# Editing a minibinder against RimM

The target was the ribosome maturation factor RimM from Chromatiales, possibly just one domain of it. Its site combined strands and loops, with hydrophobic, aromatic and charged side chains. All structures and binding outcomes here were computed, not measured.

Target: MTDERRVVLGRVGGLYGVRGWVKLWSFTDPLENLLDYAELELNRDGRWEKVRMAEGRRQNEALVARFEGCSDRDQAARFVGAELAVERDRLPAPAEGEYYWADLVGLRVITTEGVELGVVENMMATGANDVMVVKGERERLLPFLPGRYVNEVDLAGGRIVVDWDPDF

Starting binder: MRPFRNREEAIAVLDRAIELLERALAGEADEALRKIRRIRAEIDHHGVRGAEIGIELLAQDPNPEAVRKARDILAGLRKARRKLQ

Computed backbone of the complex, before any changes:
């Protein structure tokens, strides 16, 4: 089944010139990766619509872009403040050994001894640690450290195998 | 980082982790964080990592949710400690 959850990758910040261009705030790393998406979903006031990137470039610490069918300030103005998203399955494969937090949410967490601890409810950062919030019989906070406490992340099988004492 | 060498070391380290988390809950989170990190640098163990996480949450912002999570971690540490007696 295709993962159709939306992942917000940026937001329209403001107008750029009078020919339908806008400034974009990108949440991708590096910032210009937002421009690699030819088709995006745009949310304005709770309504999602599809848009296509006609042109775009990095300009210093900002991005500027123009959507297809958008050729003047009046047309561009309707996009200001809108969130830009793609479906999850359109994100590039992560580098080896790296994972999107969105991919970890919902996975079953099972110890190396076969004890089910629960499901990853969300991820958080606490400075030195990326932390899985695992919801089962009770809440547990486990460090997400592949190679140390996390032995396997099986996205296809829907599970994470951890070397973790259930008492903690 | 290494696992515990024996039961006596496990007791001593868990007792210290519990003490530090209790001190963090009592308002000494910054000092407790520095101390737990020194322990974690020498001994990488579930209980030490759990305590560090709880202390970090309190050091960042001791709001009611952070306190609840830290207390839940503390309960788990105490349970594990009782099993070593």
């Amino acid at each position: 089944m295709t993962d159709e959850r939306r992942v917000v990758l940026g937001r329209v910040g403001g107008l750029y010139g009078v020919r339908g261009w806008v400034k974009l705030w990108s949440f991708t790393d590096p910032l210009e990766n937002l421009l690699d998406y030819a088709e995006l979903e745009l949310n304005r006031d709770g309504r999602w619509e599809k848009v296509r990137m006609a042109e775009g470039r990095r300009q210093n610490e900002a991005l500027v872009a123009r959507f297809e069918g958008c050729s003047d300030r009046d047309q561009a103005a309707r996009f200001v403040g809108a969130e830009l998203a793609v479906e999850r399955d359109r994100l590039p494969a992560p580098a080896e050994g790296e994972y999107y937090w969105a991919d970890l949410v919902g996975l079953r967490v099972i110890t190396t001894e076969g004890v089910e601890l629960g499901v990853v409810e969300n991820m958080m950062a606490t400075g030195a640690n990326d932390v899985m919030v695992v919801k089962g019989e009770r809440e547990r906070l486990l460090p997400f450290l592949p190679g140390r406490y996390v032995n396997e992340v099986d996205l296809a099988g829907g599970r994470i195998v951890v070397d973790w004492d259930p008492d903690f | 980082m290494r696992p515990f060498r024996n039961r006596e070391e496990a007791i001593a380290v868990l007792d210290r982790a519990i003490e530090l988390l209790e001190r963090a809950l009592a308002g000494e989170a910054d000092e407790a964080l520095r101390k737990i990190r020194r322990i974690r640098a020498e001994i990488d163990h579930h209980g030490v990592r759990g305590a560090e996480i709880g202390i970090e949450l309190l050091a960042q912002d001791p709001n009611p949710e952070a306190v609840r999570k830290a207390r839940d971690i503390l309960a788990g540490l105490r349970k594990a400690r009782r099993k070593l007696q």

The helical binder had 85 residues, so every higher residue number below belongs to the target.

## 1. R37K/D44W

Arg37, in helix 2, grazed Ala128, while the loop residue Asp44 formed a salt bridge with Arg148 and a hydrogen bond with Tyr149. The design ranked worse than the start and had no reliable pose. Losing Asp44's polar contacts may have been responsible, though neither edit was tested alone.

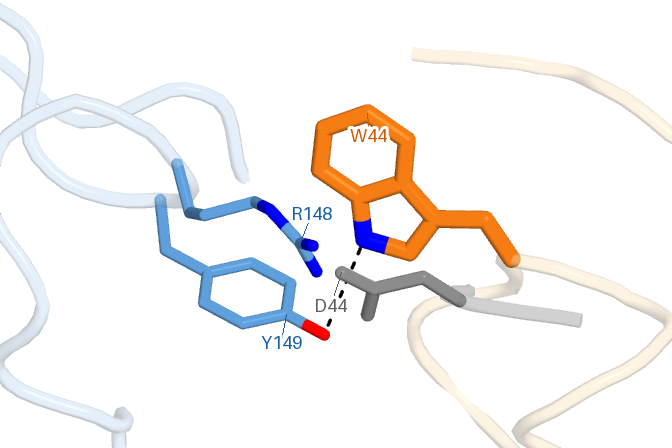
D44W near Arg148 and Tyr149, with the old side chain gray, the new one orange and target residues blue. These views use one predicted model apiece and draw its polar contacts as dashes; some don't hold up in repeat predictions, and the text doesn't count them.

## 2. K83Y

Lys83, in helix 4, formed a salt bridge with Asp167. Tyrosine was predicted to weaken binding greatly. The binder could no longer be placed with confidence, probably because a neutral ring cannot replace that charge pair.

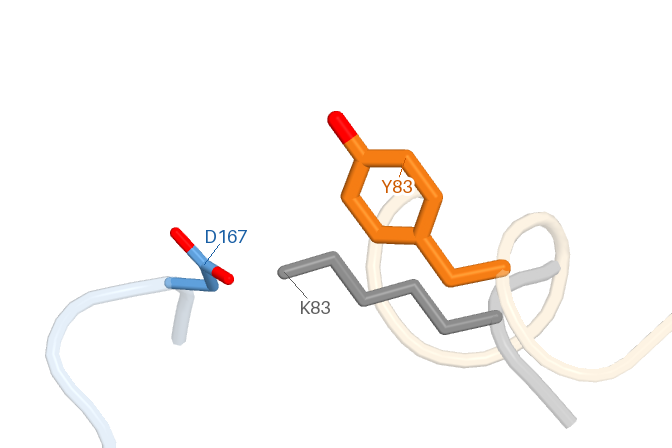
K83Y beside Asp167.

## 3. D44N/G47N

Asp44 paired with Arg148, and Gly47, in helix 3, brushed Phe168. The modelled interaction got much weaker, leaving the pose uncertain. Asparagine lacks aspartate's charge, but a new side chain at 47 may also have crowded the interface.

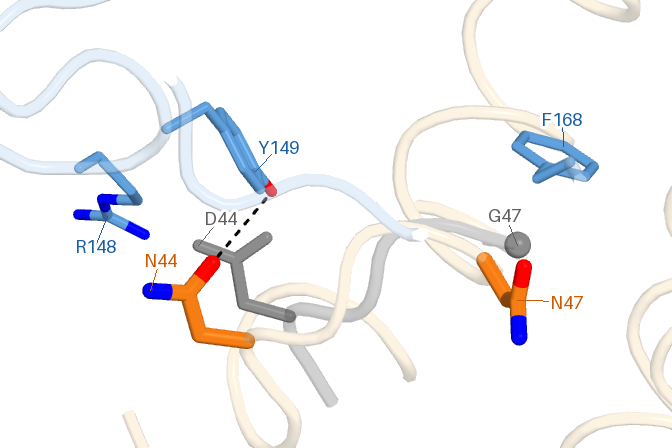
D44N/G47N with Arg148, Tyr149 and Phe168.

## 4. R37E/I53Q

Arg37 lay at the margin by Ala128, while Ile53, in helix 3, rested on Val131, Leu141 and Pro143. This design scored far below the start. No dependable complex emerged, plausibly because a polar amide suits that hydrophobic patch poorly, although the charge reversal could have contributed.

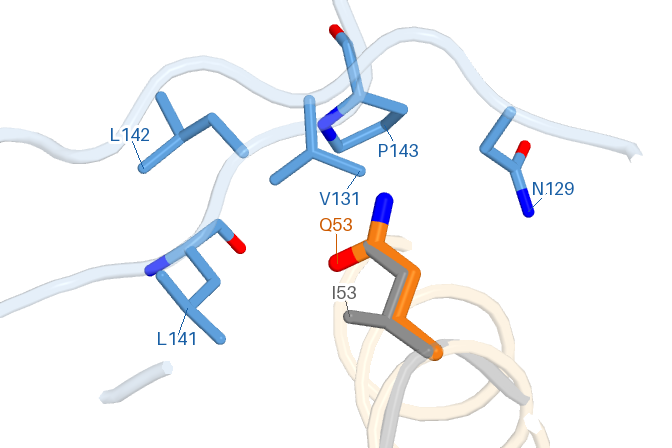
I53Q, overlaid on the earlier pose, near Val131, Leu141 and Pro143.

## 5. K83R

This edit replaced the lysine that paired with Asp167. The ranking was essentially unchanged, and the start remained the working design. Arginine preserved the salt bridge; together with the tyrosine result, this suggested that positive charge was what mattered.

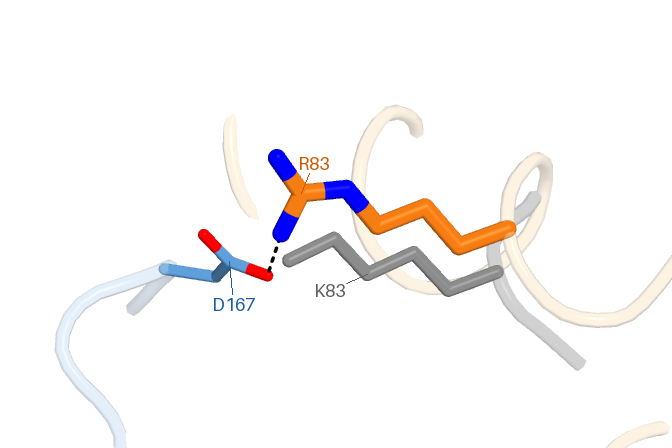
K83R beside Asp167.

## 6. L77Q/K79L

In helix 4, Leu77 leaned on Phe168, and Lys79 made a salt bridge with Asp167. The design ranked far worse, with no trustworthy pose. One edit put a polar group against a ring and the other removed a charge pair; either could explain the loss.

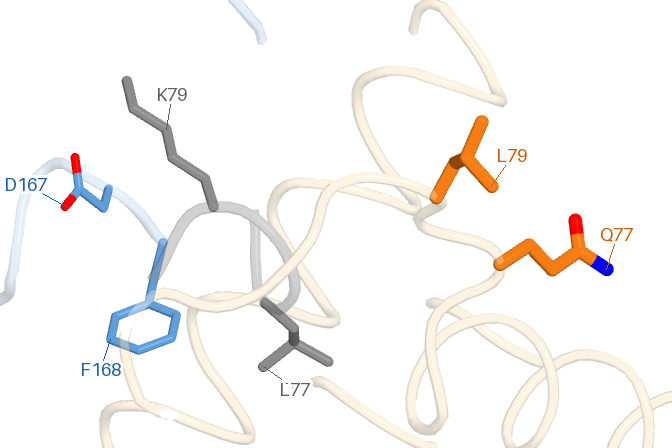
L77Q/K79L, overlaid on the earlier pose, with Asp167 and Phe168.

## 7. D44W/R49F

Asp44 engaged Arg148 and Tyr149, and Arg49, in helix 3, lay against Tyr149. Predicted binding weakened sharply, and the binder's position became uncertain. The large rings may have fitted poorly, and the Arg148 salt bridge was again impossible.

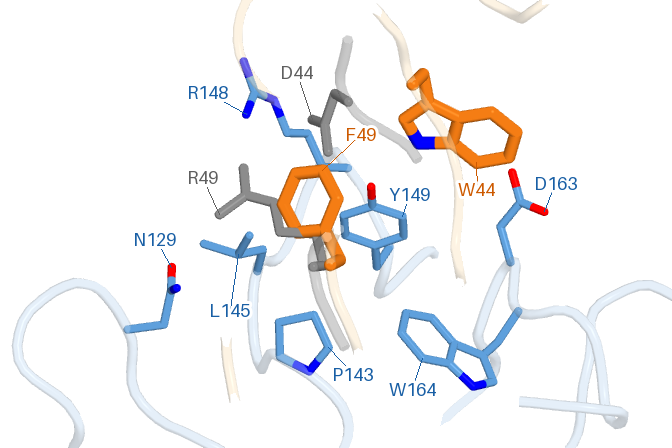
D44W/R49F near Pro143, Arg148, Tyr149 and Trp164.

## 8. R40L/A80S

Arg40, in helix 2, skimmed Ala128, and Ala80, in helix 4, touched Phe168. The design scored about level with the start and was not kept. Leu40 made no lasting contact, while Ser80 still met Phe168, probably being small enough to stand in for alanine.

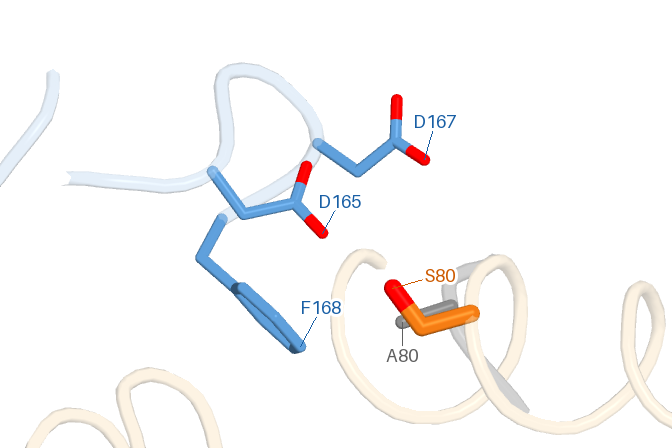
A80S near Asp167 and Phe168.

## 9. K69R

Lys69, in helix 4, paired with Glu139 and lay on Leu141. With arginine the modelled interaction got stronger, and this became the working design. Arg69 kept those contacts and also packed against Glu139, suggesting that its broad guanidinium group covered the strand better.

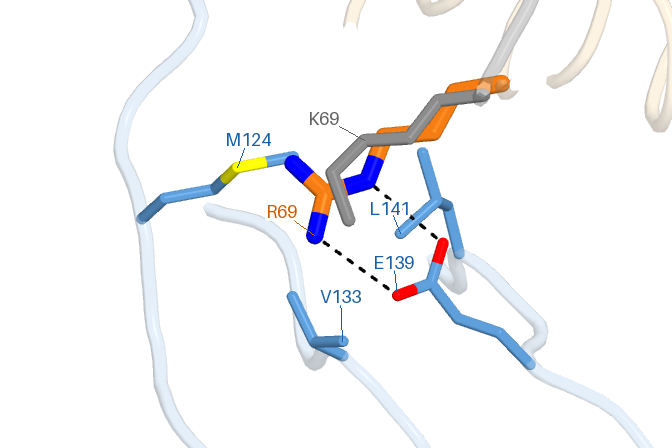
K69R with Glu139 and Leu141.

## 10. H46P/R69P

His46, at the start of helix 3, nestled against Tyr149, Trp164, Asp165 and Phe168; Arg69 held Glu139 and Leu141. The pair scored far below the working design. Pro46 retained the aromatic contacts, but Pro69 hardly reached its partners, and the binder's Arg68 also lost its salt bridge to Glu139. Proline has no charge to offer and probably distorted helix 4.

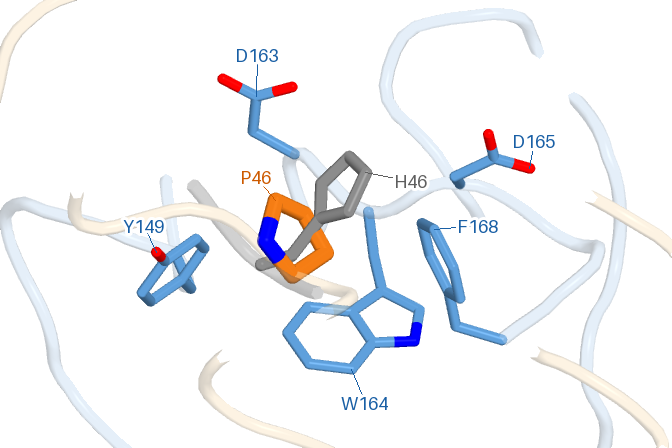
H46P among Tyr149, Trp164, Asp165 and Phe168.

## 11. D44F/K83Y

Asp44 and Lys83 formed salt bridges with Arg148 and Asp167, respectively. Replacing both was predicted to weaken binding greatly, and no credible pose remained. K83Y had been very costly alone, so this revealed little about Phe44.

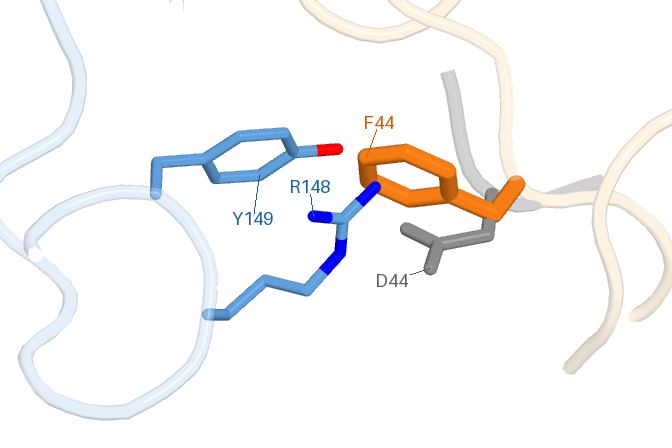
D44F, overlaid on the earlier pose, near Arg148 and Tyr149.

## 12. H46F/G76R

His46 sat among Tyr149, Trp164, Asp165 and Phe168, while Gly76, in helix 4, scarcely reached Asp167 and Phe168. The design ranked better, and both edits were carried forward. Phe46 left Tyr149 but kept its other neighbours. Arg76 packed on Phe168 and Arg138, despite the latter's like charge, and hydrogen-bonded to the Asp167 backbone. Fuller coverage of Phe168 may explain the gain, which could not be assigned to either edit.

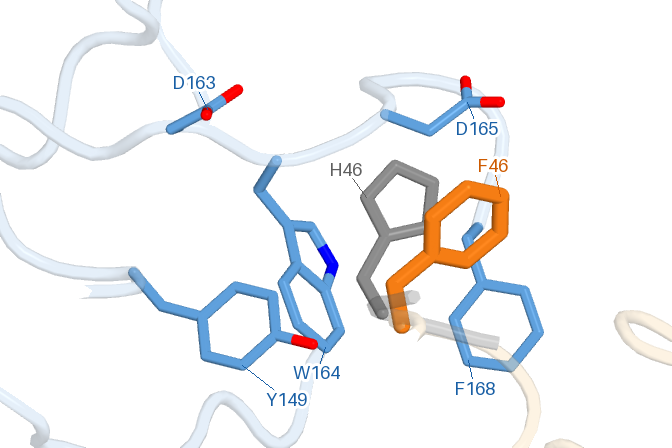
H46F among Tyr149, Trp164, Asp165 and Phe168.

## 13. I73V/L77F

In helix 4, Ile73 lightly touched Leu141 and Phe168, and Leu77 rested on Phe168. The modelled interaction got weaker. Val73 lost steady contact; Phe77 still met Phe168, but the binder's His45 lost its backbone hydrogen bond with Tyr149. The altered side-chain sizes may have shifted the binder.

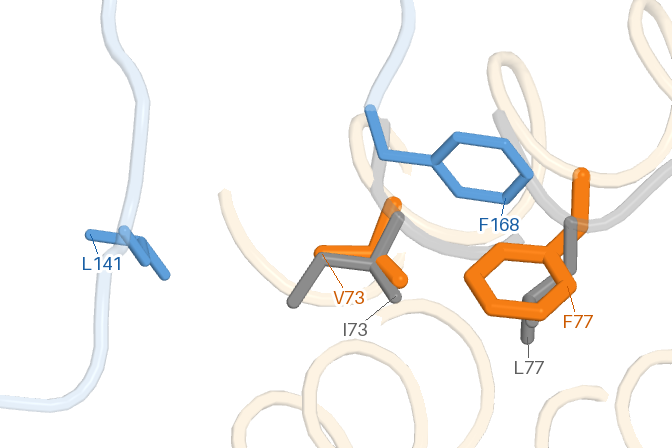
I73V/L77F with Leu141 and Phe168.

## 14. I53K/R68H

Ile53 covered Val131 and Leu141, and Arg68, in helix 4, paired with Glu139. The design ranked far worse and could not be positioned reliably. As with glutamine, a polar side chain at 53 probably suited the hydrophobic patch badly, though losing Arg68 may also have mattered.

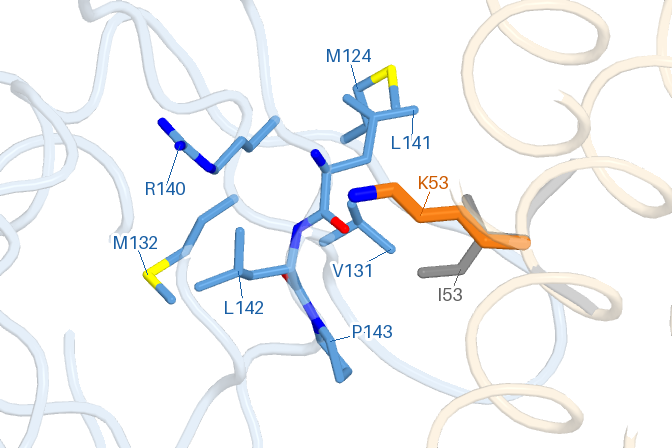
I53K, overlaid on the earlier pose, near Val131, Leu141 and Pro143.

## 15. E52L/E56Y

In helix 3, Glu52 grazed Ala128, while Glu56 hydrogen-bonded to Thr126 and the Gly127 backbone. Predicted binding became much weaker, with no settled pose. This loop exposes polar groups that leucine and a bulky tyrosine probably matched less well than the carboxylates.

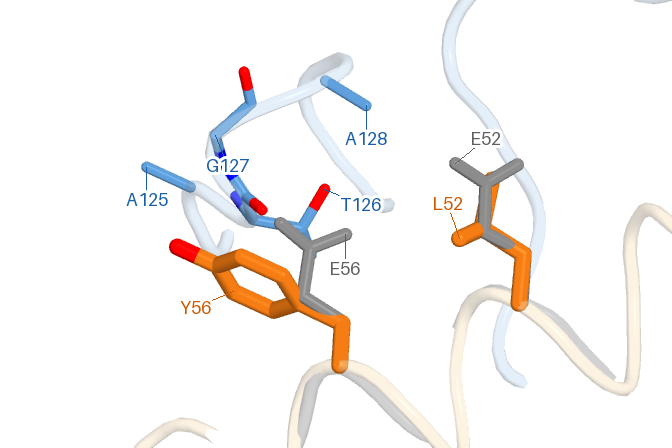
E52L/E56Y beside Thr126, Gly127 and Ala128.

## 16. F46P/R49Y

Phe46 contacted Trp164, Asp165 and Phe168, and Arg49 lay on Tyr149. The result scored below the working design. Tyr49 additionally reached Pro143 and Leu145, but Pro46 lost Asp165, and the backbone hydrogen bonds of Asp44 with Arg148 and His45 with Tyr149 disappeared. Disturbance of that binder loop may have outweighed the extra packing.

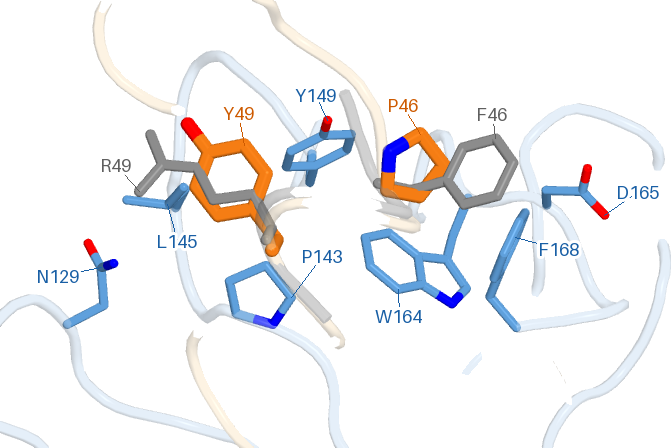
F46P/R49Y with Pro143, Leu145, Tyr149, Trp164 and Phe168.

## 17. D44W/E56H

Asp44 bonded to Arg148 and Tyr149, and Glu56 to Thr126 and Gly127. These edits were predicted to weaken binding. Trp44 merely packed on Arg148, and His56 hydrogen-bonded to the Thr126 backbone but lost Gly127. The missing polar contacts were the likely cost.

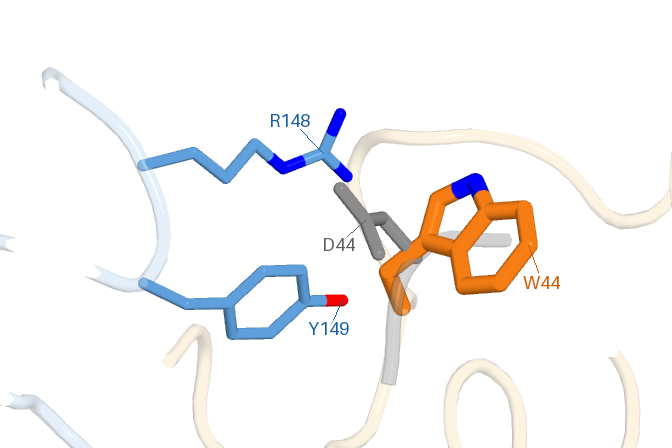
D44W near Arg148 and Tyr149.

## 18. D30E/R49V

Asp30, in helix 2, had no regular target contact, and Arg49 rested on Tyr149. The modelled interaction got stronger, and both edits were kept. Glu30 stayed out of the interface, whereas Val49 fitted against Pro143, Tyr149 and Trp164. The binder's Arg40 and Glu52 also gained hydrogen bonds to Asn129. Compact valine plausibly allowed a closer fit, although it was never tested alone.

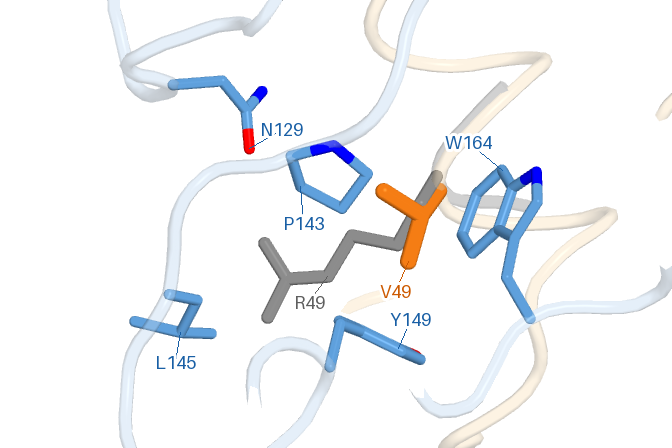
R49V with Asn129, Pro143, Tyr149 and Trp164.

## What the predictions favor

Design 18 was the best overall, carrying D30E/H46F/R49V/K69R/G76R. It ranked far better than the start and had a confidently predicted interface.

Final binder: MRPFRNREEAIAVLDRAIELLERALAGEAEEALRKIRRIRAEIDHFGVVGAEIGIELLAQDPNPEAVRRARDILARLRKARRKLQ

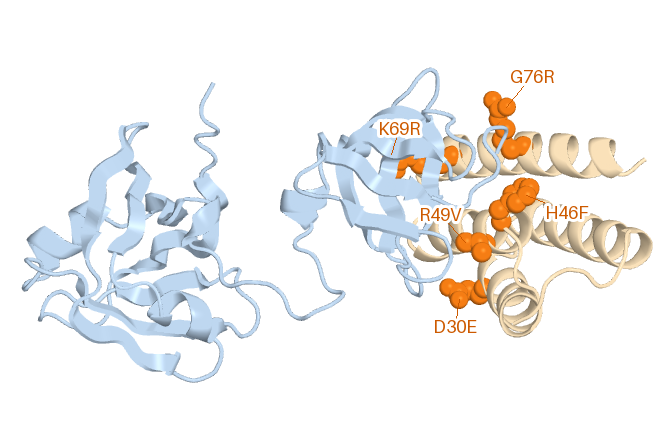
The final complex, with the target pale blue, the binder pale orange and side chains changed from the start as orange spheres.

The predictions favored a hydrophobic centre on the binder: Phe46 against Trp164 and Phe168, compact Val49 against Pro143 and Tyr149, Ile53 on Val131 and Leu141, and Leu57 on Met124. Ile73, Arg76 and Leu77 surrounded Phe168.

Around that centre, they favored complementary polar groups: Asp44 for Arg148 and Tyr149, Glu52 and Glu56 for the loop from Thr126 to Asn129, arginine at 69 for Glu139, and lysine or arginine at 83 for Asp167. Only the preferences at 69 and 83 came from single edits; the others were less certain.

The changes to avoid, on this computed evidence, were replacing Asp44 or the positive charge at 83, putting polar side chains at 53 or rings at 49 and 56, and introducing proline into the interface helices.